The binder covers a long, largely hydrophobic face of its target, formed by helices and a loop between them, with a tryptophan in that loop and charged side chains scattered along the way. The target is a WXG100 family type VII secretion target from Sinomonas, and the binder is a 63-residue miniprotein of two helices joined by a loop.

The target sequence is: MRRATAVRGPRARVEFSPSQPLARPGSVGPRVHGGSSGNGRREEIMAIQQGANVAELRGVAKQFDSKAAEVESIKNNLNALINNNIPANWAGRDADQFKNEWQASGMKSLAKLIEQLREASRTMKTNAAAQEQTSSTLS

The starting binder sequence is: MDEEEFERVKRLAIEQERELIKTSKIVASKEGAGGISEEDLRLVFSQGRRLRRILRLLIEVAQ

Computed backbone of the complex, before any changes:
């Protein structure tokens, strides 16, 4: 869940679903294989662990989308203020340069950041789907 | 209109725009989401909101 310490973690979490704290004889990382039918509790625990990992990845994706929306809101608000007030309330060469730099650089750099955050969200959703598919093939 | 105040706020807006653009370029150039930190995003948000506040003040002074 939380906290998304930001955007820093998505790559680090791809390959590892840690084993649960509960001891599991012969556990084999996140590649859950069903084990024998006599190990129903172990299979259920692994499925819960994989479900929690999928939920975490989807939570991180949602945080990236939320941050992208926040950057986009800032960009759109500034763009509206600038377009509505230059030159109406601020005119001249410095106002023209400010607006030009905003359009040529400010809007572009924020749009790129938004796209990178949305791409990170898509990556997390893809990883979650792949993890979920791996779980279902081991049933 | 208070021309001294307008000129002062105008300079603040120009400076804050340059900071936001610089920060946004730096953050946007980091590799993937793994290179962008929450602190980077907080700085972008803070600078963007500050610029918004400065622009609103500039409009008020211009009236």
């Amino acid at each position: 869940m939380r906290r998304a310490t930001a955007v820093r973690g998505p790559r680090a979490r791809v390959e590892f679903s840690p084993s649960q704290p509960l001891a599991r004889p012969g556990s084999v990382g996140p590649r859950v294989h069903g084990g024998s039918s006599g190990n129903g509790r172990r299979e259920e625990i692994m499925a819960i662990q994989q479900g929690a990992n999928v939920a975490e990845l989807r939570g991180v994706a949602k945080q990236f989308d939320s941050k992208a929306a926040e950057v986009e809101s800032i960009k759109n608000n500034l763009n509206a203020l600038i377009n509505n007030n230059i030159p109406a309330n601020w005119a001249g060469r410095d106002a023209d340069q400010f607006k030009n730099e905003w359009q040529a650089s400010g809007m572009k750099s924020l749009a790129k950041l938004i796209e990178q955050l949305r791409e990170a969200s898509r990556t997390m959703k893809t990883n979650a789907a792949a993890q979920e598919q791996t779980s279902s093939t081991l049933s | 209109m208070d021309e001294e105040e307008f000129e002062r706020v105008k300079r603040l807006a120009i400076e804050q725009e340059r900071e936001l653009i610089k920060t946004s370029k730096i953050v946007a150039s980091k590799e993937g989401a793994g290179g962008i930190s929450e602190e980077d995003l907080r700085l972008v948000f803070s600078q963007g909101r500050r610029l918004r506040r400065i622009l609103r003040l500039l409009i008020e002074v211009a009236q």

The binder's first helix runs from target Trp90 and Asp94 toward Leu113. Its loop reaches target Phe64, and its second helix returns along target Lys67, Ile74, Leu78 and Ile82. All structures and binding effects here are computed rather than measured, reflecting how a structure prediction model judges the interface. Each candidate is made from the running best, initially the starting design, and compared with it.

Lys10Pro replaces a first-helix lysine that rests against target Trp90 and forms a salt bridge with target Asp94. The candidate underperforms in silico by a wide margin, and no reliable binding pose emerges. Proline removes the positive charge and lacks the backbone hydrogen bond donor that a helix uses, so either loss could be responsible.

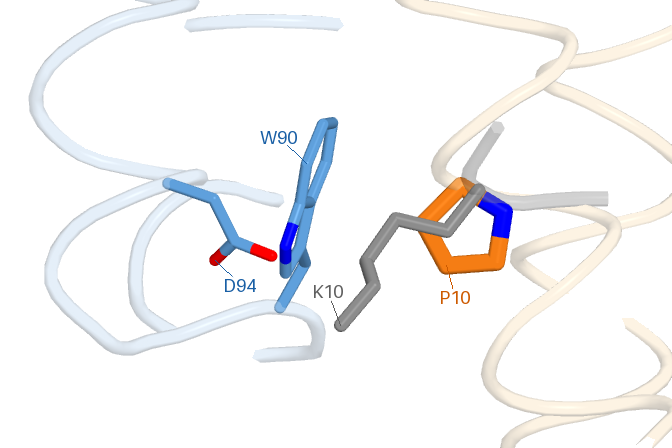
Lys10Pro is overlaid on the earlier pose, with the old side chain in gray, the new one in orange, and target Trp90 and Asp94 in blue. Here and below, any dashes link polar atoms that lie close in one sampled model; some don't hold up in repeat predictions, and the text doesn't count them.

Ala33His+Ile36Leu+Ala62Gly alters two loop residues and the end of the second helix. Ala33 contacts target Phe64 and Ala120, Ile36 grazes target Leu113 and Gln116, and Ala62 meets target Asn89. The predicted effect is strongly negative, leaving the binder's placement uncertain. Histidine may crowd the loop and glycine may fray the helix, but their contributions cannot be separated.

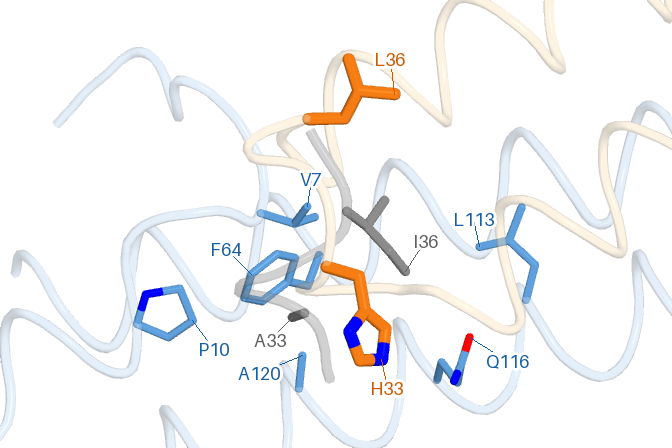
Ile36Leu and Ala33His are overlaid on the earlier pose near target Phe64, Leu113, Gln116 and Ala120.

Glu17Trp changes a first-helix residue that lies against target Phe98 and hydrogen bonds to the backbone of target Trp102, close to the like charge of target Glu101. The modelled interaction gets much weaker, with no dependable pose. Losing the hydrogen bond and adding a bulky ring probably outweigh any relief of charge repulsion.

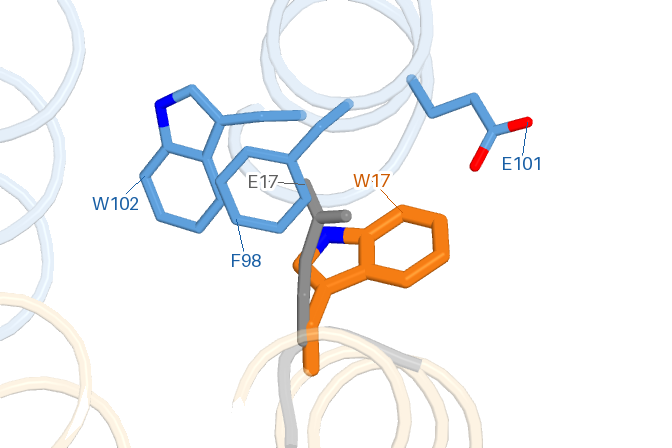
Glu17Trp is shown with target Phe98, Glu101 and Trp102.

Leu20Ala shortens a first-helix side chain that only brushes target Leu78 and Trp102. It comes out far behind in the prediction, and the complex is no longer well defined. Such light contacts do not explain the loss; the leucine may instead support the binder's own fold.

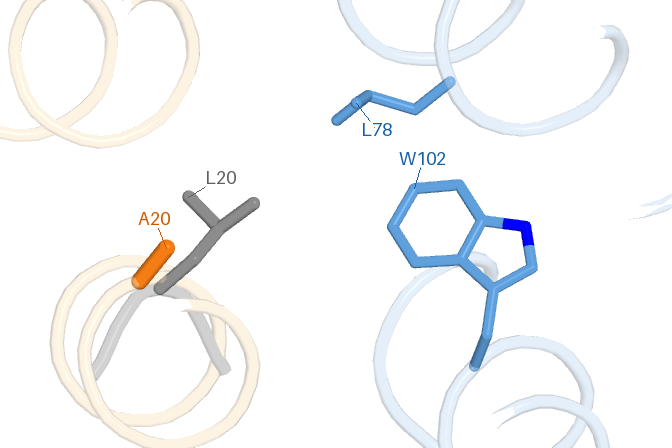
Leu20Ala is placed on the earlier pose beside target Leu78 and Trp102.

Ala13Phe enlarges a first-helix residue in marginal contact with target Phe98. This candidate underperforms heavily in silico and cannot be positioned with confidence. A plausible reading is that the space accommodates a methyl group but not an aromatic ring.

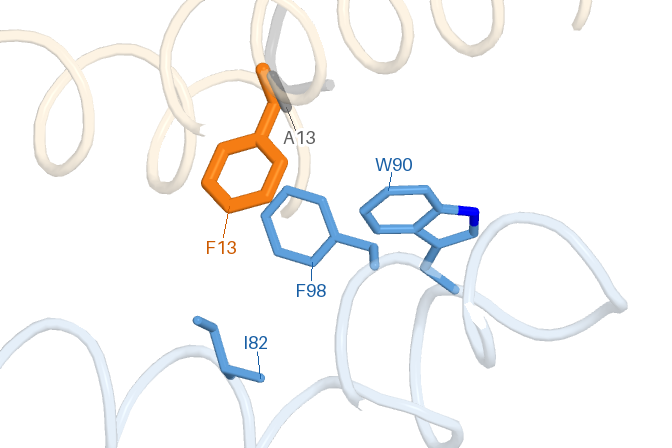
Ala13Phe is overlaid on the earlier pose among target Ile82, Trp90 and Phe98.

Ser37Val+Leu41Phe+Leu51Asp involves a loop serine with no steady target contact and two second-helix leucines. Leu41 sits against target Lys67, Leu113 and Leu117, and Leu51 against target Leu78. The modelled interaction becomes far weaker, and no trustworthy pose remains. Burying aspartate against a leucine would be costly, although the other changes may also contribute.

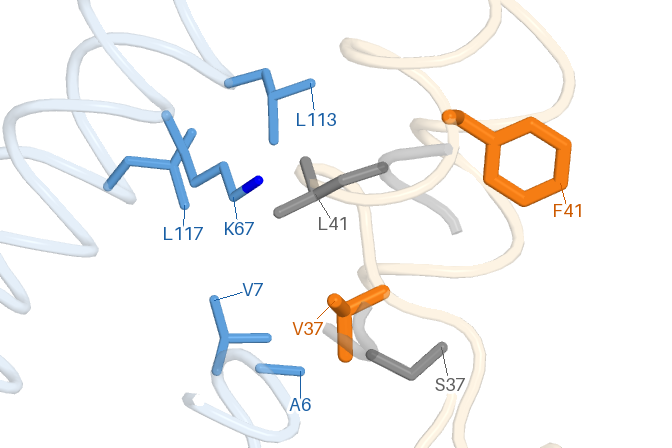
Leu41Phe and Ser37Val appear on the earlier pose with target Lys67, Leu113 and Leu117.

Glu38Gln neutralizes a residue early in the second helix that makes no persistent target contact. The predicted effect is large and negative. The binder adopts a different pose, in which Gln38 meets target Phe98. The original contacts offer no explanation, though an acidic residue near a helix's amino terminus can stabilize that helix.

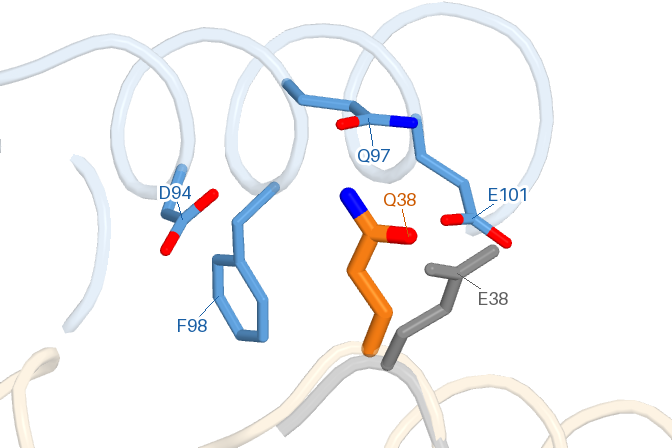
Glu38Gln is shown near target Asp94, Gln97, Phe98 and Glu101, with the old binder overlaid on the new pose.

Arg52Leu puts a hydrophobic side chain on the second helix, where arginine lightly touches target Asn77, Leu78 and Leu81. In the prediction it comes out far behind, without a settled pose. Despite the neighboring target leucines, the position may need a long, flexible or positively charged residue.

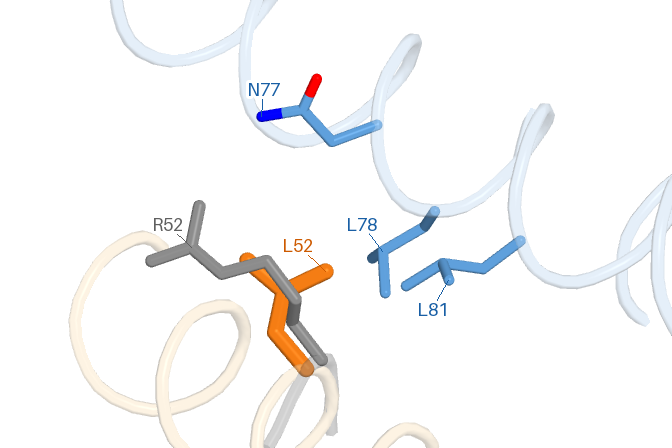
Arg52Leu is placed on the earlier pose beside target Asn77, Leu78 and Leu81.

Lys10Leu+Ala28Pro+Ser37Ala changes the lysine paired with target Asp94, the loop serine and a first-helix alanine. Ala28 contacts target Lys112 and Leu113, and its backbone hydrogen bonds to target Gln116. The candidate greatly underperforms in silico, and its placement is unresolved. The missing salt bridge and a proline in the helix are both plausible causes.

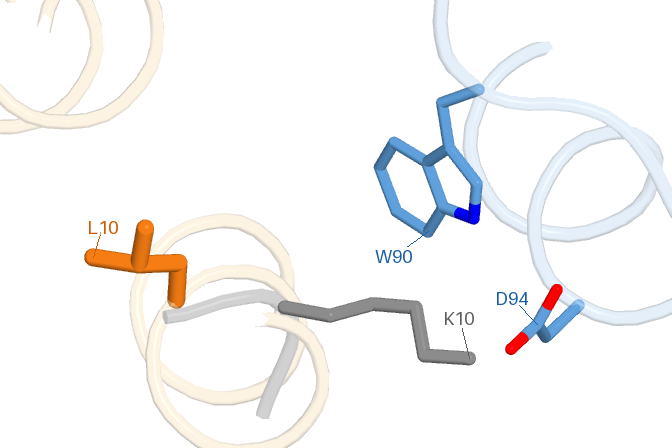
Lys10Leu appears on the earlier pose with target Trp90 and Asp94.

Val27Asn+Val44Tyr+Arg49Asp replaces two valines, one from each helix, that meet target Leu113, along with an arginine that forms a salt bridge to target Glu70. The modelled interaction gets much weaker and yields no credible pose. Aspartate would be expected to repel Glu70, while polar asparagine and bulky tyrosine may fit poorly around Leu113; none is tested alone.

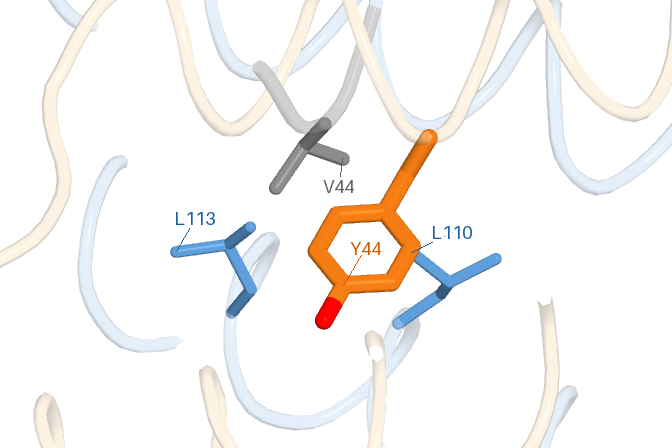
Val44Tyr is overlaid on the earlier pose near target Leu110 and Leu113.

In Phe6His+Phe45Trp+Leu58Ile, the original Phe6 and Leu58 both contact target Trp90, while Phe45 nestles among target Lys67, Glu70, Val71 and Ile74. The predicted effect is strongly negative, with no reliable arrangement of the chains. Although the changes are fairly conservative, one or both patches may depend on exact side-chain shape.

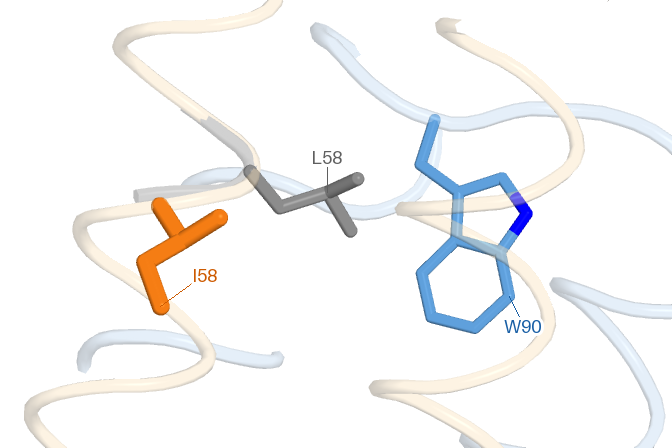
Leu58Ile is placed on the earlier pose beside target Trp90.

Lys10Gln offers a neutral, polar replacement for the lysine at target Trp90 and Asp94. It comes out far behind in the prediction, again with an uncertain pose. Because glutamine suits helices, backbone disruption is an unlikely cause. Proline, leucine and glutamine all remove the charge, which points to the salt bridge as important.

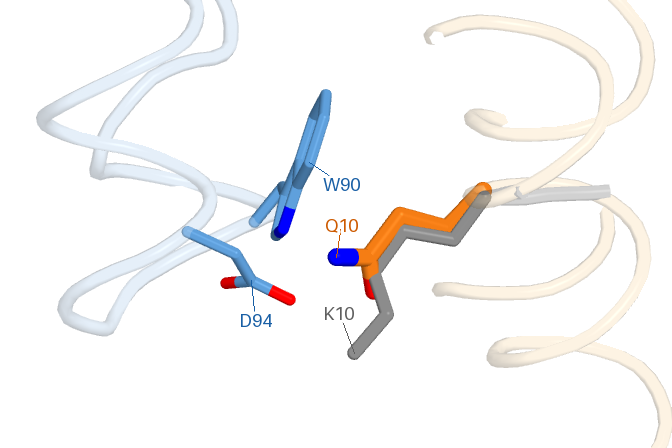
Lys10Gln is overlaid on the earlier pose with target Trp90 and Asp94.

Ala28Asn+Glu38Arg+Arg56His enlarges the alanine beside target Lys112, Leu113 and Gln116, reverses the charge at binder position 38, and replaces a second-helix arginine lying against target Leu81. In silico, the candidate underperforms severely and finds no clear pose. Crowding at position 28 or loss of the glutamate could account for this, but the cause is not isolated.

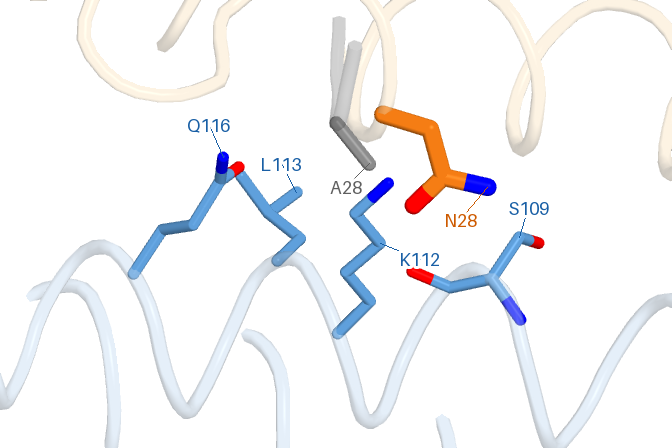
Ala28Asn appears on the earlier pose among target Ser109, Lys112, Leu113 and Gln116.

Glu38Thr substitutes a small, branched residue for the glutamate, which has no steady partner on the target. The modelled interaction gets weaker, though less drastically than with glutamine. The pose again differs, bringing Thr38 against target Phe98. Both neutral replacements thus suggest that the acidic side chain indirectly favors the original arrangement.

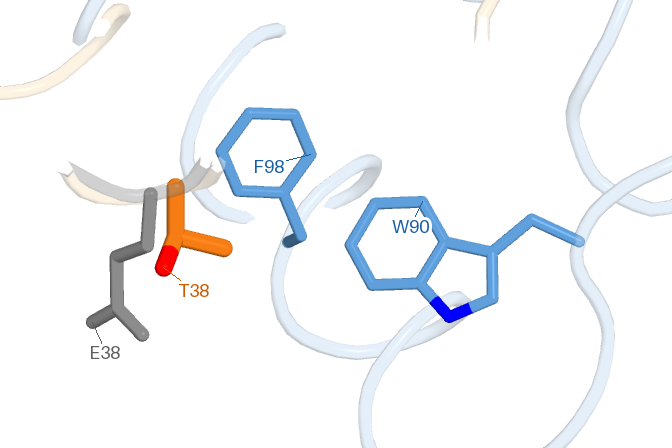
Glu38Thr is shown near target Trp90 and Phe98, with the old binder overlaid on the new pose.

Ala33Gln lengthens the loop residue that touches target Phe64 and Ala120. The predicted effect is sharply negative, and the binder has no well-supported position. This single change suggests that the site prefers a small, nonpolar residue, consistent with the earlier candidate carrying histidine here.

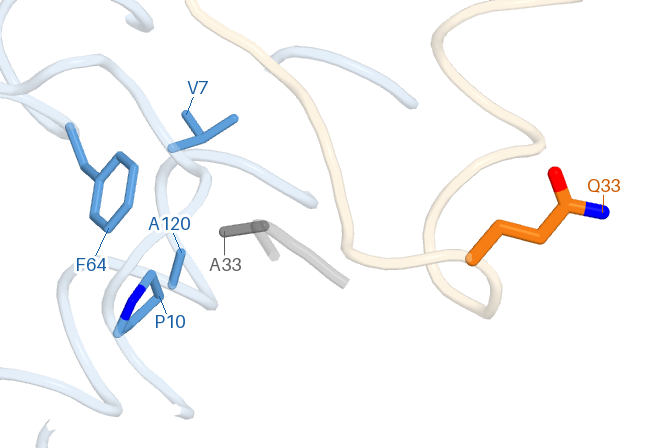
Ala33Gln is placed on the earlier pose near target Phe64 and Ala120.

Ser24Leu+Ile26Thr+Arg56Asp changes a first-helix serine lying against target Ser109 and Leu110, a nearby isoleucine without steady target contact, and the arginine at target Leu81. The candidate outperforms the running best in silico by a wide margin and replaces it, so all three changes are carried forward.

Leu24 keeps the serine's partners, Thr26 still has no regular contact, and Asp56 only grazes target Leu81. Elsewhere, binder Glu17 now packs against target Glu101 and binder Ile36 against target Gln116, while binder Val27 and Ala28 lose their packing with target Leu113. Leucine plausibly buries more hydrophobic surface against Leu110 and supports the helix better than serine does, but the gain can be assigned only to the three changes together.

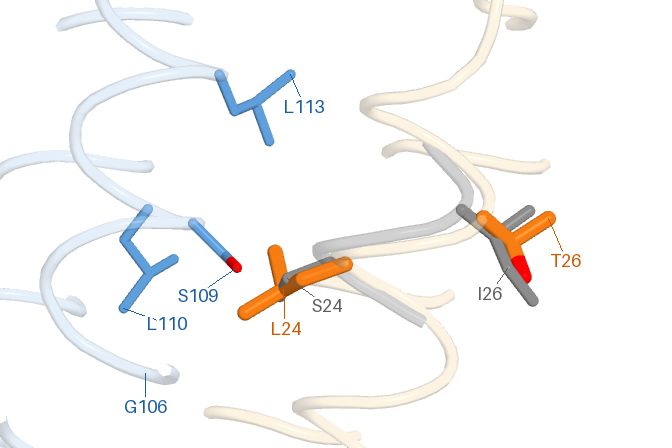
Ser24Leu and Ile26Thr are shown with target Gly106, Ser109, Leu110 and Leu113.

Arg52Lys exchanges one basic residue for another at a position that, in the running best, rests against target Leu81. The modelled interaction gets stronger, and the change is kept. Lys52 contacts the same leucine, so the contacts alone do not explain the gain. Lysine retains the charge and flexibility that leucine lacked in the starting background, and its slimmer tip may fit more easily than that of arginine.

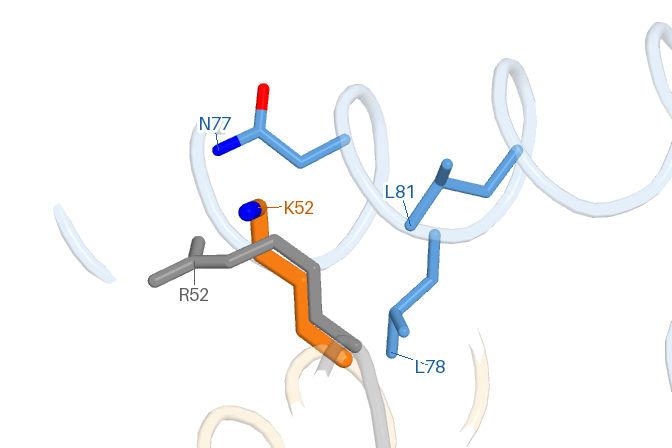
Arg52Lys is shown with target Asn77, Leu78 and Leu81.

The best design overall is Ser24Leu+Ile26Thr+Arg52Lys+Arg56Asp, which comes out far ahead of the starting design in the prediction and has a confidently modelled interface.

Its sequence is: MDEEEFERVKRLAIEQERELIKTLKTVASKEGAGGISEEDLRLVFSQGRRLKRILDLLIEVAQ

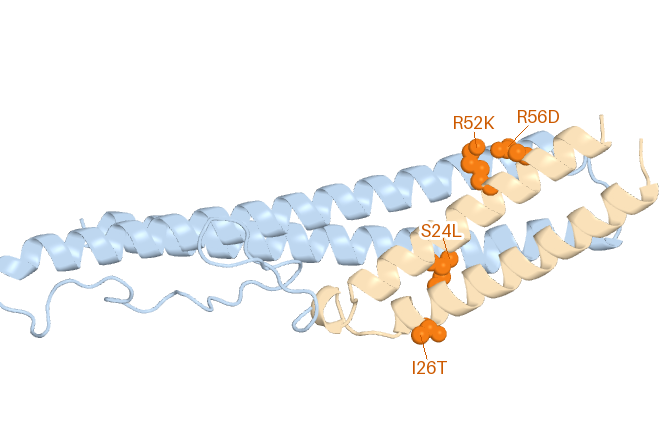
The whole final complex is shown with the target in pale blue, the binder in pale orange, and side chains that differ from the start as orange spheres.

The predictions favor a binder that lays closely fitted hydrophobic side chains along this target's helices. At one end, binder Phe6, Ile14 and Leu58 gather around target Trp90. Along the second helix, binder Phe45 covers target Val71 and Ile74, while binder Leu51 and Leu55 cover target Leu78, Leu81, Ile82 and Phe98. At the other end, binder Leu41 and Val44 meet target Leu113, and a small Ala33 meets target Phe64. Leucine at binder position 24, facing target Leu110, is favored in combination with Thr26 and Asp56. Most of these assignments rest on modelled contacts or grouped changes.

Single changes give firmer support to several binder preferences: lysine at 10 to pair with target Asp94, glutamate at 17 to reach the backbone of target Trp102, and a basic residue at 52, preferably lysine. The best design also retains the salt bridge from binder Arg49 to target Glu70. The predictions disfavor the larger residues tried at binder positions 13, 17 and 33, and they suggest avoiding proline in the helices and charge in the hydrophobic face. They also favor keeping binder Leu20 and Glu38, since a residue with little or no target contact can still matter to the modelled complex.